# Shaping a minibinder against dihydroneopterin aldolase

The target is dihydroneopterin aldolase, a folate biosynthesis enzyme, here from Chloroflexota. The site is a strand near its N-terminus, together with the neighboring helices and loops.

Target sequence: MTDRIEIHALRLRCMIGFSEHELKDKQDVIIHMTLFTDLRKGGESDDPNDILNYRTVNKAVIRHVEESRYKTVEALATSIAKVAILECGVPHIQVTVEKPGALRFADSVGVTIERTTADFAAS

Starting binder, 64 residues: MKKLFLTIEFYNEKGEILREMEFYDDDTDKKIWKAYRKALKEIKGVSVIRITQFREFLERFLKE

In silico complex, binder last:
């Protein structure tokens, strides 16, 4: 059984894509993050360092995404996972990035990835 | 009229809801954080915490 914190429906605006239209204006993206982390310690300890602080992750991701200019949603999703793991200490994350629009299956419209600390330790 | 700003839902490992908290656009980030930490101490058997964020959340959250 895997305890988790789910951050759902984080709607942000950023530059994304590689066509000239996409490089002119920020686009909406919707981000879902699942932070796999032990939640039992939070109920047994009054120490905020014993539980992953979802606000720290949320703030770091918001700032990162709003300043970002990735060409693909996969690159954006990977960068979000990297921020959460390397900057915020999340041991294991699933990230979904969606571009809300007319086409569900357009190029790089939506991706879900899963990363752990091991995925970034060899870099 | 108040607008829903943020919900926090706590579930056990069977997927059953243990508590749901709703916060509105007149709730401060400090109040929300305090309530969340209190719920973490009070609720036993939490397996999933779901935080759902609504449209007007971002600007206020970043001010902190």
């Amino acid at each position: 059984m895997t305890d988790r914190i789910e951050i759902h429906a984080l709607r942000l605006r950023c530059m994304i894509g590689f066509s000239e239209h996409e490089l002119k204006d920020k686009q909406d993206v919707i981000i879902h993050m699942t932070l796999f982390t032990d939640l039992r310690k939070g109920g047994e300890s009054d120490d905020p360092n014993d539980i992953l602080n979802y606000r720290t992750v949320n703030k770091a991701v918001i700032r990162h995404v709003e300043e970002s200019r990735y060409k693909t949603v996969e690159a954006l999703a990977t960068s979000i996972a990297k921020v959460a793991i390397l900057e915020c200490g999340v041991p294991h994350i699933q990230v979904t990035v969606e571009k809300p629009g007319a086409l569900r299956f357009a190029d790089s419209v939506g991706v879900t990835i899963e990363r752990t600390t091991a995925d970034f330790a060899a870099s | 009229m108040k607008k829903l700003f943020l919900t926090i839902e706590f579930y056990n490992e069977k997927g059953e809801i243990l508590r749901e908290m709703e916060f509105y656009d007149d709730d401060t980030d400090k109040k929300i954080w305090k309530a969340y930490r209190k719920a973490l101490k009070e609720i036993k058997g939490v397996s999933v915490i779901r935080i759902t964020q609504f449209r007007e959340f971002l600007e206020r959250f970043l001010k902190e």

The binder's third strand pairs with that target strand, while its first and second helices cover the surface nearby. Each mutant is made from the best design so far, called the template, and compared with it. All structures and binding outcomes here are computed estimates, and none has been measured.

## The paired strands and their surroundings

Which direction does binding move with L to M at position 6 and K to E at position 63?

Prediction: nowhere; it stays about flat. On the binder's first strand, L6 and M6 both only graze target Y54, and position 63, on the second helix, has no lasting contact with either charge. Both seem peripheral, and the template stays.

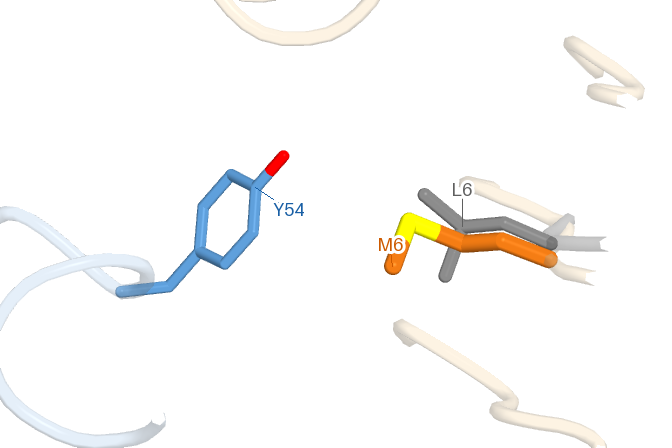
L to M at binder position 6 beside target Y54, with the old side chain gray, the new one orange and target residues blue. Throughout, dashed lines are the polar contacts of just the one model drawn; the discussion ignores those that don't recur across predictions.

True or false: S to H at position 47 with F to D at position 61 weakens binding.

Prediction: false; it barely shifts. H47 keeps the strand's backbone hydrogen bond to target R4, adds packing on M1 and T2, and hydrogen-bonds to D3. On the second helix, D61 gives up the phenylalanine's contacts with target R55, N58, K59 and I62. Gain and loss may cancel, and neither mutation is kept.

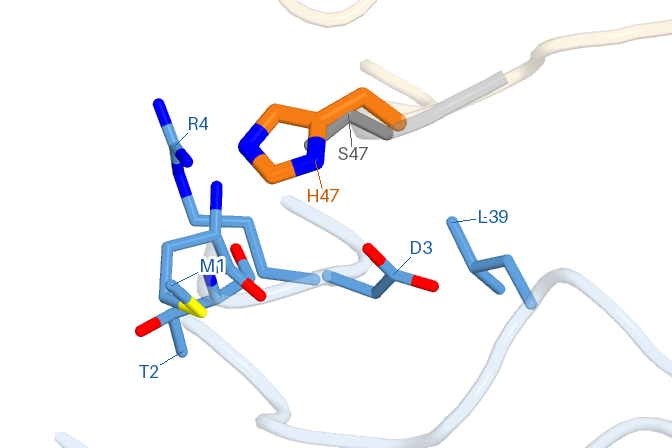
S to H at binder position 47, with target M1, T2, D3 and R4.

Is the binder worse than the template after E to Q at position 13 and I to H at position 49?

Prediction: yes, it binds far worse, with no reliable bound structure. Binder E13 sits in a loop without stable target contact. I49, however, makes backbone hydrogen bonds to target R4 and E6 and rests against I5 and L39. A polar ring in that hydrophobic spot is the likelier culprit.

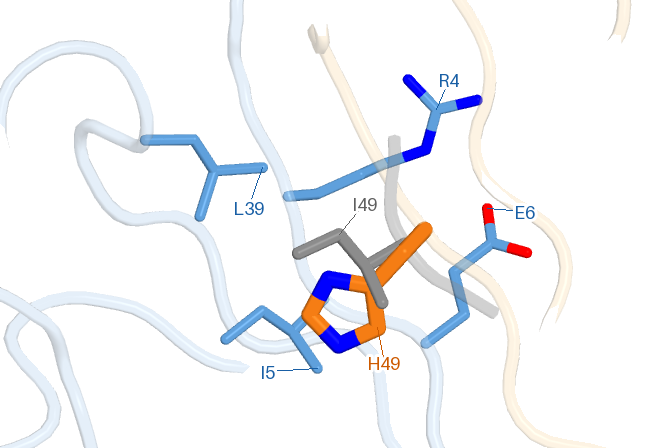
I to H at binder position 49, laid onto the template's pose, with target R4, I5, E6 and L39.

Is binding diminished in the mutant with K to A at position 41 and R to A at position 55?

Prediction: no, it is essentially undiminished. The binder's first helix loses its salt bridge from K41 to target D46, while A55, in a loop, settles against target R11, which the arginine only brushed. The bridge may be worth little, or the new contact may offset it. The template stands.

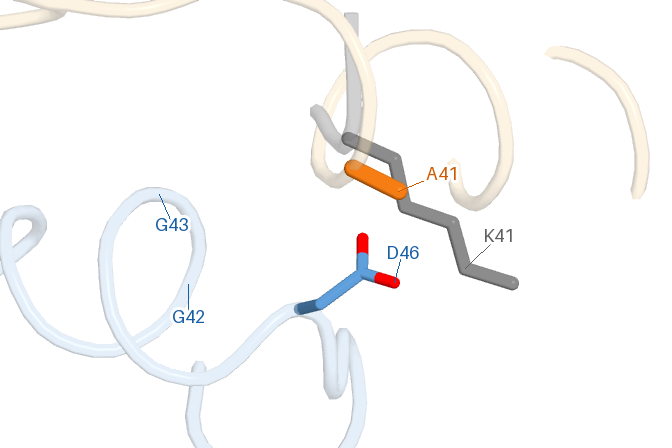
K to A at binder position 41, with target G42, G43 and D46.

## Where the strand meets the helices

What would you anticipate from T to V at position 52 and F to L at position 61?

Prediction: a decline in binding. V52 scarcely reaches target H8, which the threonine packed against, and L61 retains only target K59 from the ring's broad footprint. The first helix also loses packing on target D46, P48 and R55. Since the mutant with D61 holds level, losing the ring is not clearly the cause.

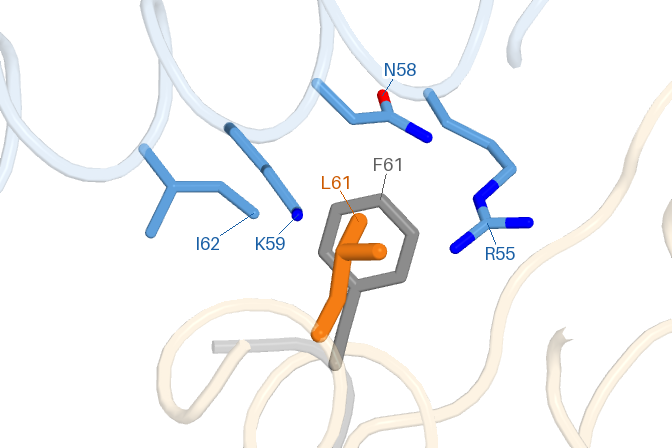
F to L at binder position 61, with target R55, N58, K59 and I62.

Which direction does binding move with Q to L at position 53 and F to Y at position 57?

Prediction: upward. At the strand's end, L53 keeps the backbone bond to target H8 and the packing on L10, trading glutamine's hydrogen bond to N58 for hydrophobic contact with I7. On the second helix, Y57 packs against target L10 and hydrogen-bonds to N58, both barely within the phenylalanine's reach. The pair plausibly divides the work, with leucine covering nonpolar surface and tyrosine satisfying the polar partner. This mutant becomes the template.

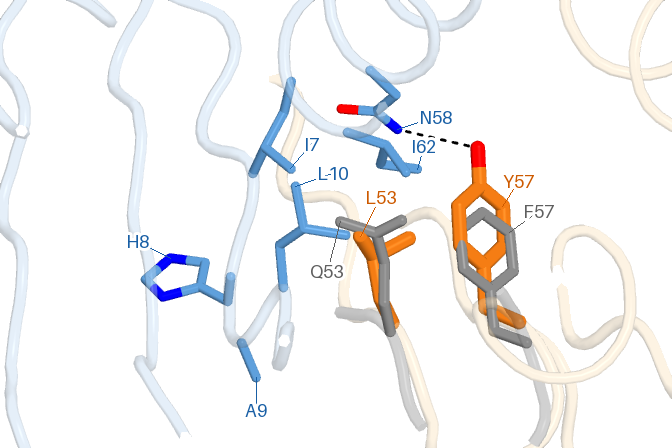
Q to L at binder position 53 and F to Y at position 57, with target I7, H8, L10 and N58.

True or false: W to F at position 33 with I to S at position 51 weakens binding.

Prediction: true, it becomes much weaker. On the first helix, W33 spans target I51, N53, Y54 and R55, whereas F33 reaches only R55. On the strand, S51 keeps the backbone bonds to target E6 and H8 but loses isoleucine's packing on I5 and Y54. Both mutations uncover target Y54, a likely cost despite a new salt bridge from binder D29 to target R55.

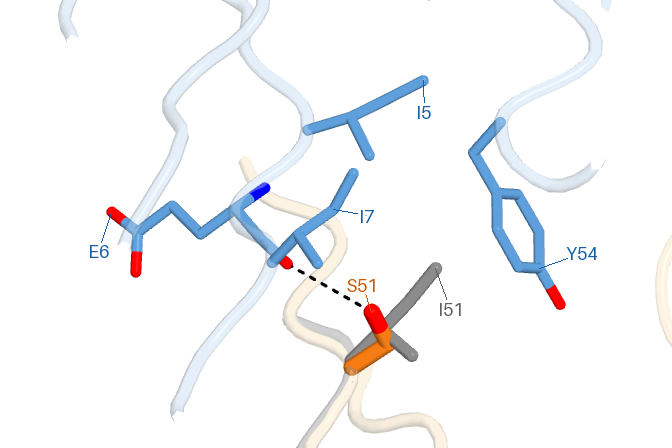
I to S at binder position 51, with target I5, E6, I7 and Y54.

Is the binder worse than the template after R to Y at position 50 and Y to L at position 57?

Prediction: yes, it binds worse. Y50 lies against target E6 and H8 and hydrogen-bonds to H8, but cannot replace arginine's salt bridge to E6. L57 loses the tyrosine's hold on target L10 and N58. Binder R55 also approaches the like-charged target R11. Any of these could contribute.

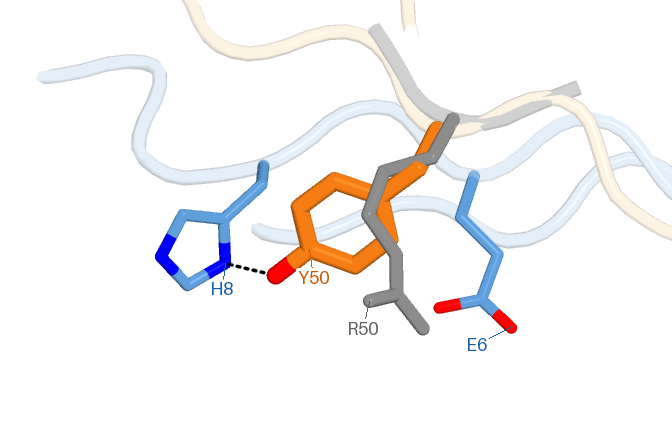
R to Y at binder position 50, with target E6 and H8.

Is binding diminished with K to Q at position 41 and L to K at position 53?

Prediction: yes, diminished. Q41 loses the salt bridge to target D46, a loss the mutant with A41 tolerates. That points toward K53, which keeps its contacts with target H8 and L10 but leaves I7, and brings a charge to a hydrophobic patch.

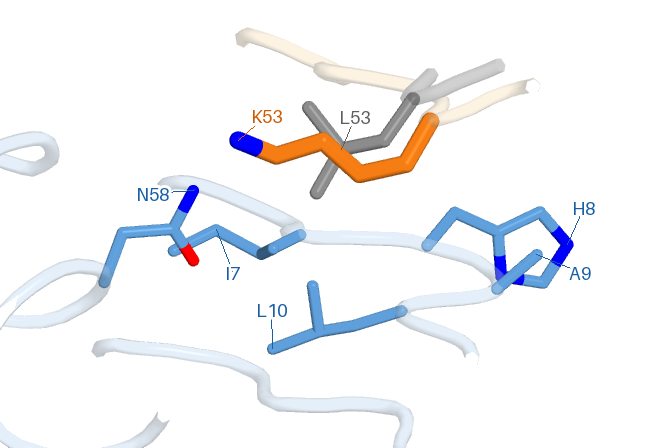
L to K at binder position 53, with target I7, H8, L10 and N58.

What would you anticipate from L to F at position 53 and F to L at position 61?

Prediction: essentially no change in binding. F53 reproduces leucine's packing on target I7 and L10 and its backbone bond to H8, suggesting that this patch also accepts a ring. L61 gives up packing on target K59 and only skims I62 and E66, with little apparent cost. The template is unchanged.

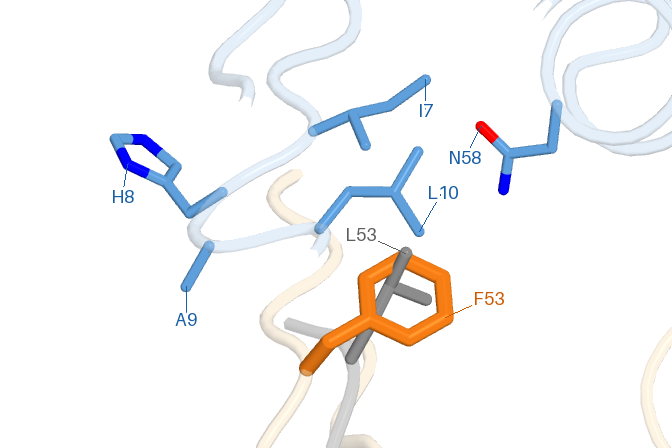
L to F at binder position 53, with target I7, H8, L10 and N58.

## Along the strand's side chains

Which direction does binding move with I to D at position 49 and L to E at position 62?

Prediction: sharply downward, and no convincing complex forms. Binder L62, on the second helix, only grazes target E66, though a glutamate there could repel it. D49 would press a charge against target I5 and L39. Together with the H49 mutant, this suggests position 49 needs a nonpolar side chain.

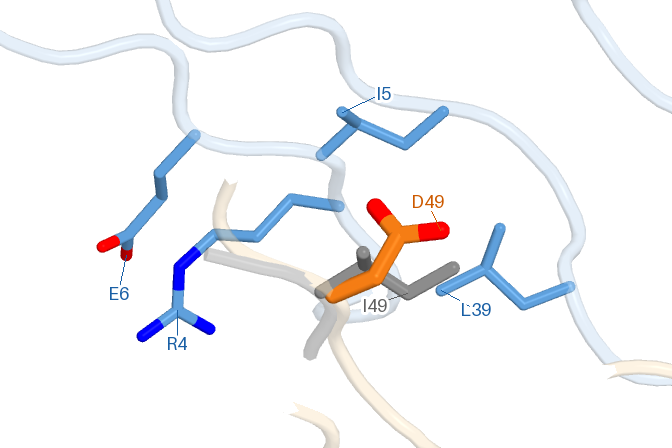
I to D at binder position 49, laid onto the template's pose, with target R4, I5, E6 and L39.

True or false: R to Q at position 50 with Y to W at position 57 weakens binding.

Prediction: true, it becomes weaker. Q50 packs on target E6 and H8 without the salt bridge. W57, though large and aromatic, makes no lasting target contact, so the tyrosine's links to L10 and N58 disappear. This mutant alone cannot separate the two losses.

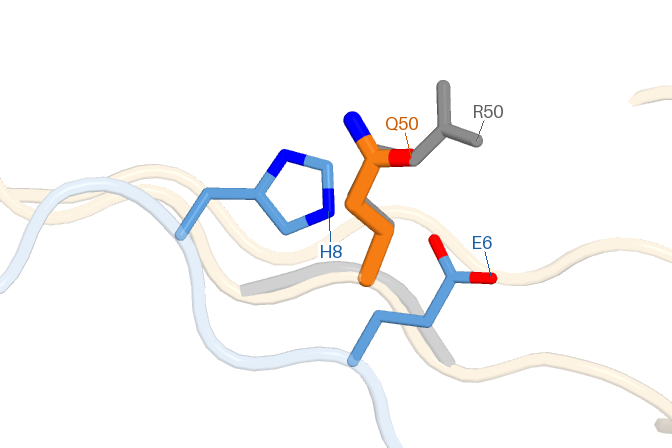
R to Q at binder position 50, with target E6 and H8.

Is the binder worse than the template after K to M at position 41 and R to Q at position 50?

Prediction: no, it binds about the same. M41 rests on target D46 and Q50 on target H8, and the salt bridges to D46 and E6 are gone. Such bridges often contribute little when exposed to water. With Q50 tolerated here, W57 probably explains the previous decline. The template stays.

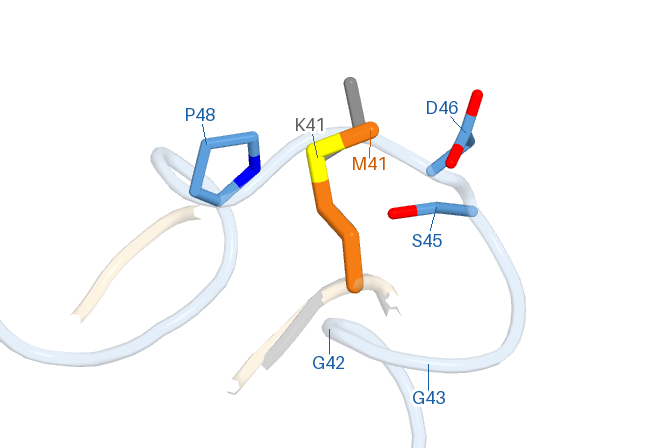
K to M at binder position 41, with target G43, D46 and P48.

Is binding diminished with I to W at position 51 and L to M at position 53?

Prediction: yes, diminished. W51 keeps its backbone bonds but packs on target I7 instead of I5 and Y54. M53 shifts to target N58, losing I7, L10 and the backbone bond to H8. Binder Y36 and L40 also lose their packing on target Y54 and I51, so the bulky tryptophan may be wedging the first helix away.

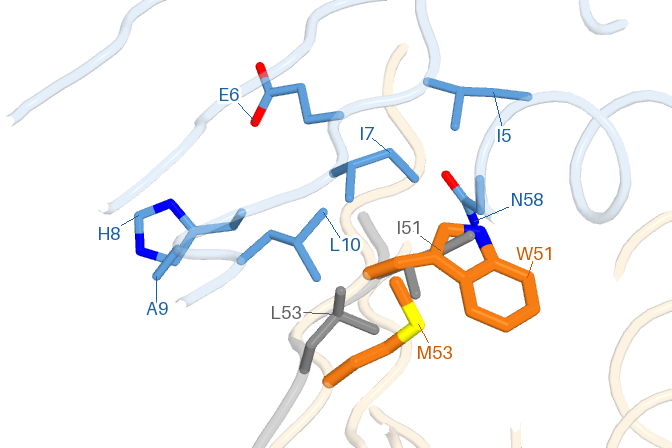
I to W at binder position 51 and L to M at position 53, with target I5, I7, H8, L10 and N58.

## The flanking helices

What would you anticipate from K to R at position 41 and L to A at position 58?

Prediction: an improvement in binding. R41 only brushes target G43 and D46, without lysine's salt bridge, and A58 has just a glancing contact with target R11 and L12, where leucine packed on L12. These contacts do not explain the gain. Binder L62 now packs on target E66, so the smaller alanine may let the second helix settle differently. Both mutations enter the template.

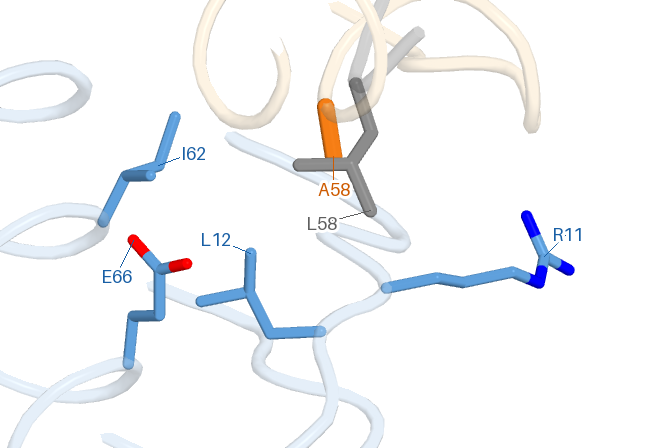
L to A at binder position 58, with target R11, L12, I62 and E66.

Which direction does binding move with F to W at position 54 and Y to F at position 57?

Prediction: downward. In the binder's loop, W54 loses a marginal contact with target R11. F57 lacks only tyrosine's hydroxyl, yet loses both the hydrogen bond to target N58 and the packing on L10, N58 and I62. The hydroxyl may hold the ring in place, which would fit the L57 and W57 mutants too.

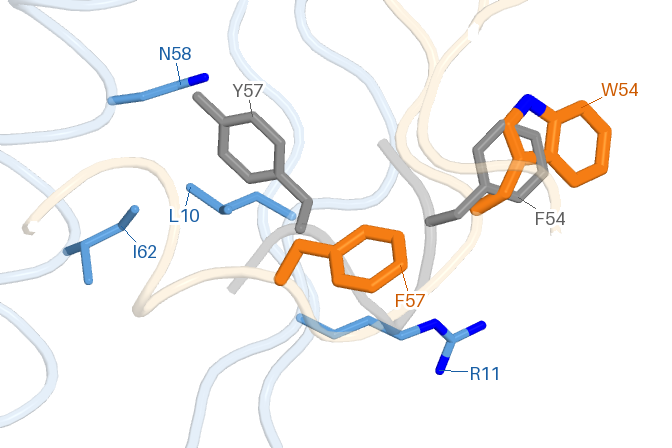
Y to F at binder position 57 and F to W at position 54, with target L10, R11, N58 and I62.

## The interface as a whole

The best design carries K to R at position 41, Q to L at position 53, F to Y at position 57 and L to A at position 58. It is predicted to bind far better than the starting binder, with a confidently modelled interface.

Final sequence: MKKLFLTIEFYNEKGEILREMEFYDDDTDKKIWKAYRKALREIKGVSVIRITLFREYAERFLKE

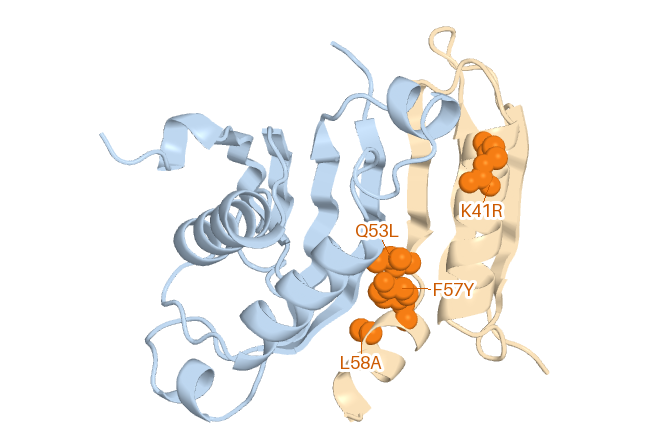
The final complex, with the target pale blue, the binder pale orange and side chains that differ from the start as orange spheres.

The predictions favor a binder strand whose backbone pairs with target R4, E6 and H8, backed by well-fitted hydrophobic side chains. That means isoleucine at binder position 49 against target I5 and L39, isoleucine at 51 against target Y54, and leucine or phenylalanine at 53 against target I7 and L10. From the helices, they favor tryptophan at 33 over target N53, Y54 and R55, and tyrosine at 57 to cover target L10 and hydrogen-bond to N58.

The salt bridges from binder positions 41 and 50 appear optional, as does the ring at 61, and alanine at 58 does well alongside arginine at 41. Because the mutations come in pairs, each preference is an inference. The predictions argue against polar or charged residues at 49, lysine at 53, a much smaller or larger side chain at 51, and replacing the tyrosine at 57.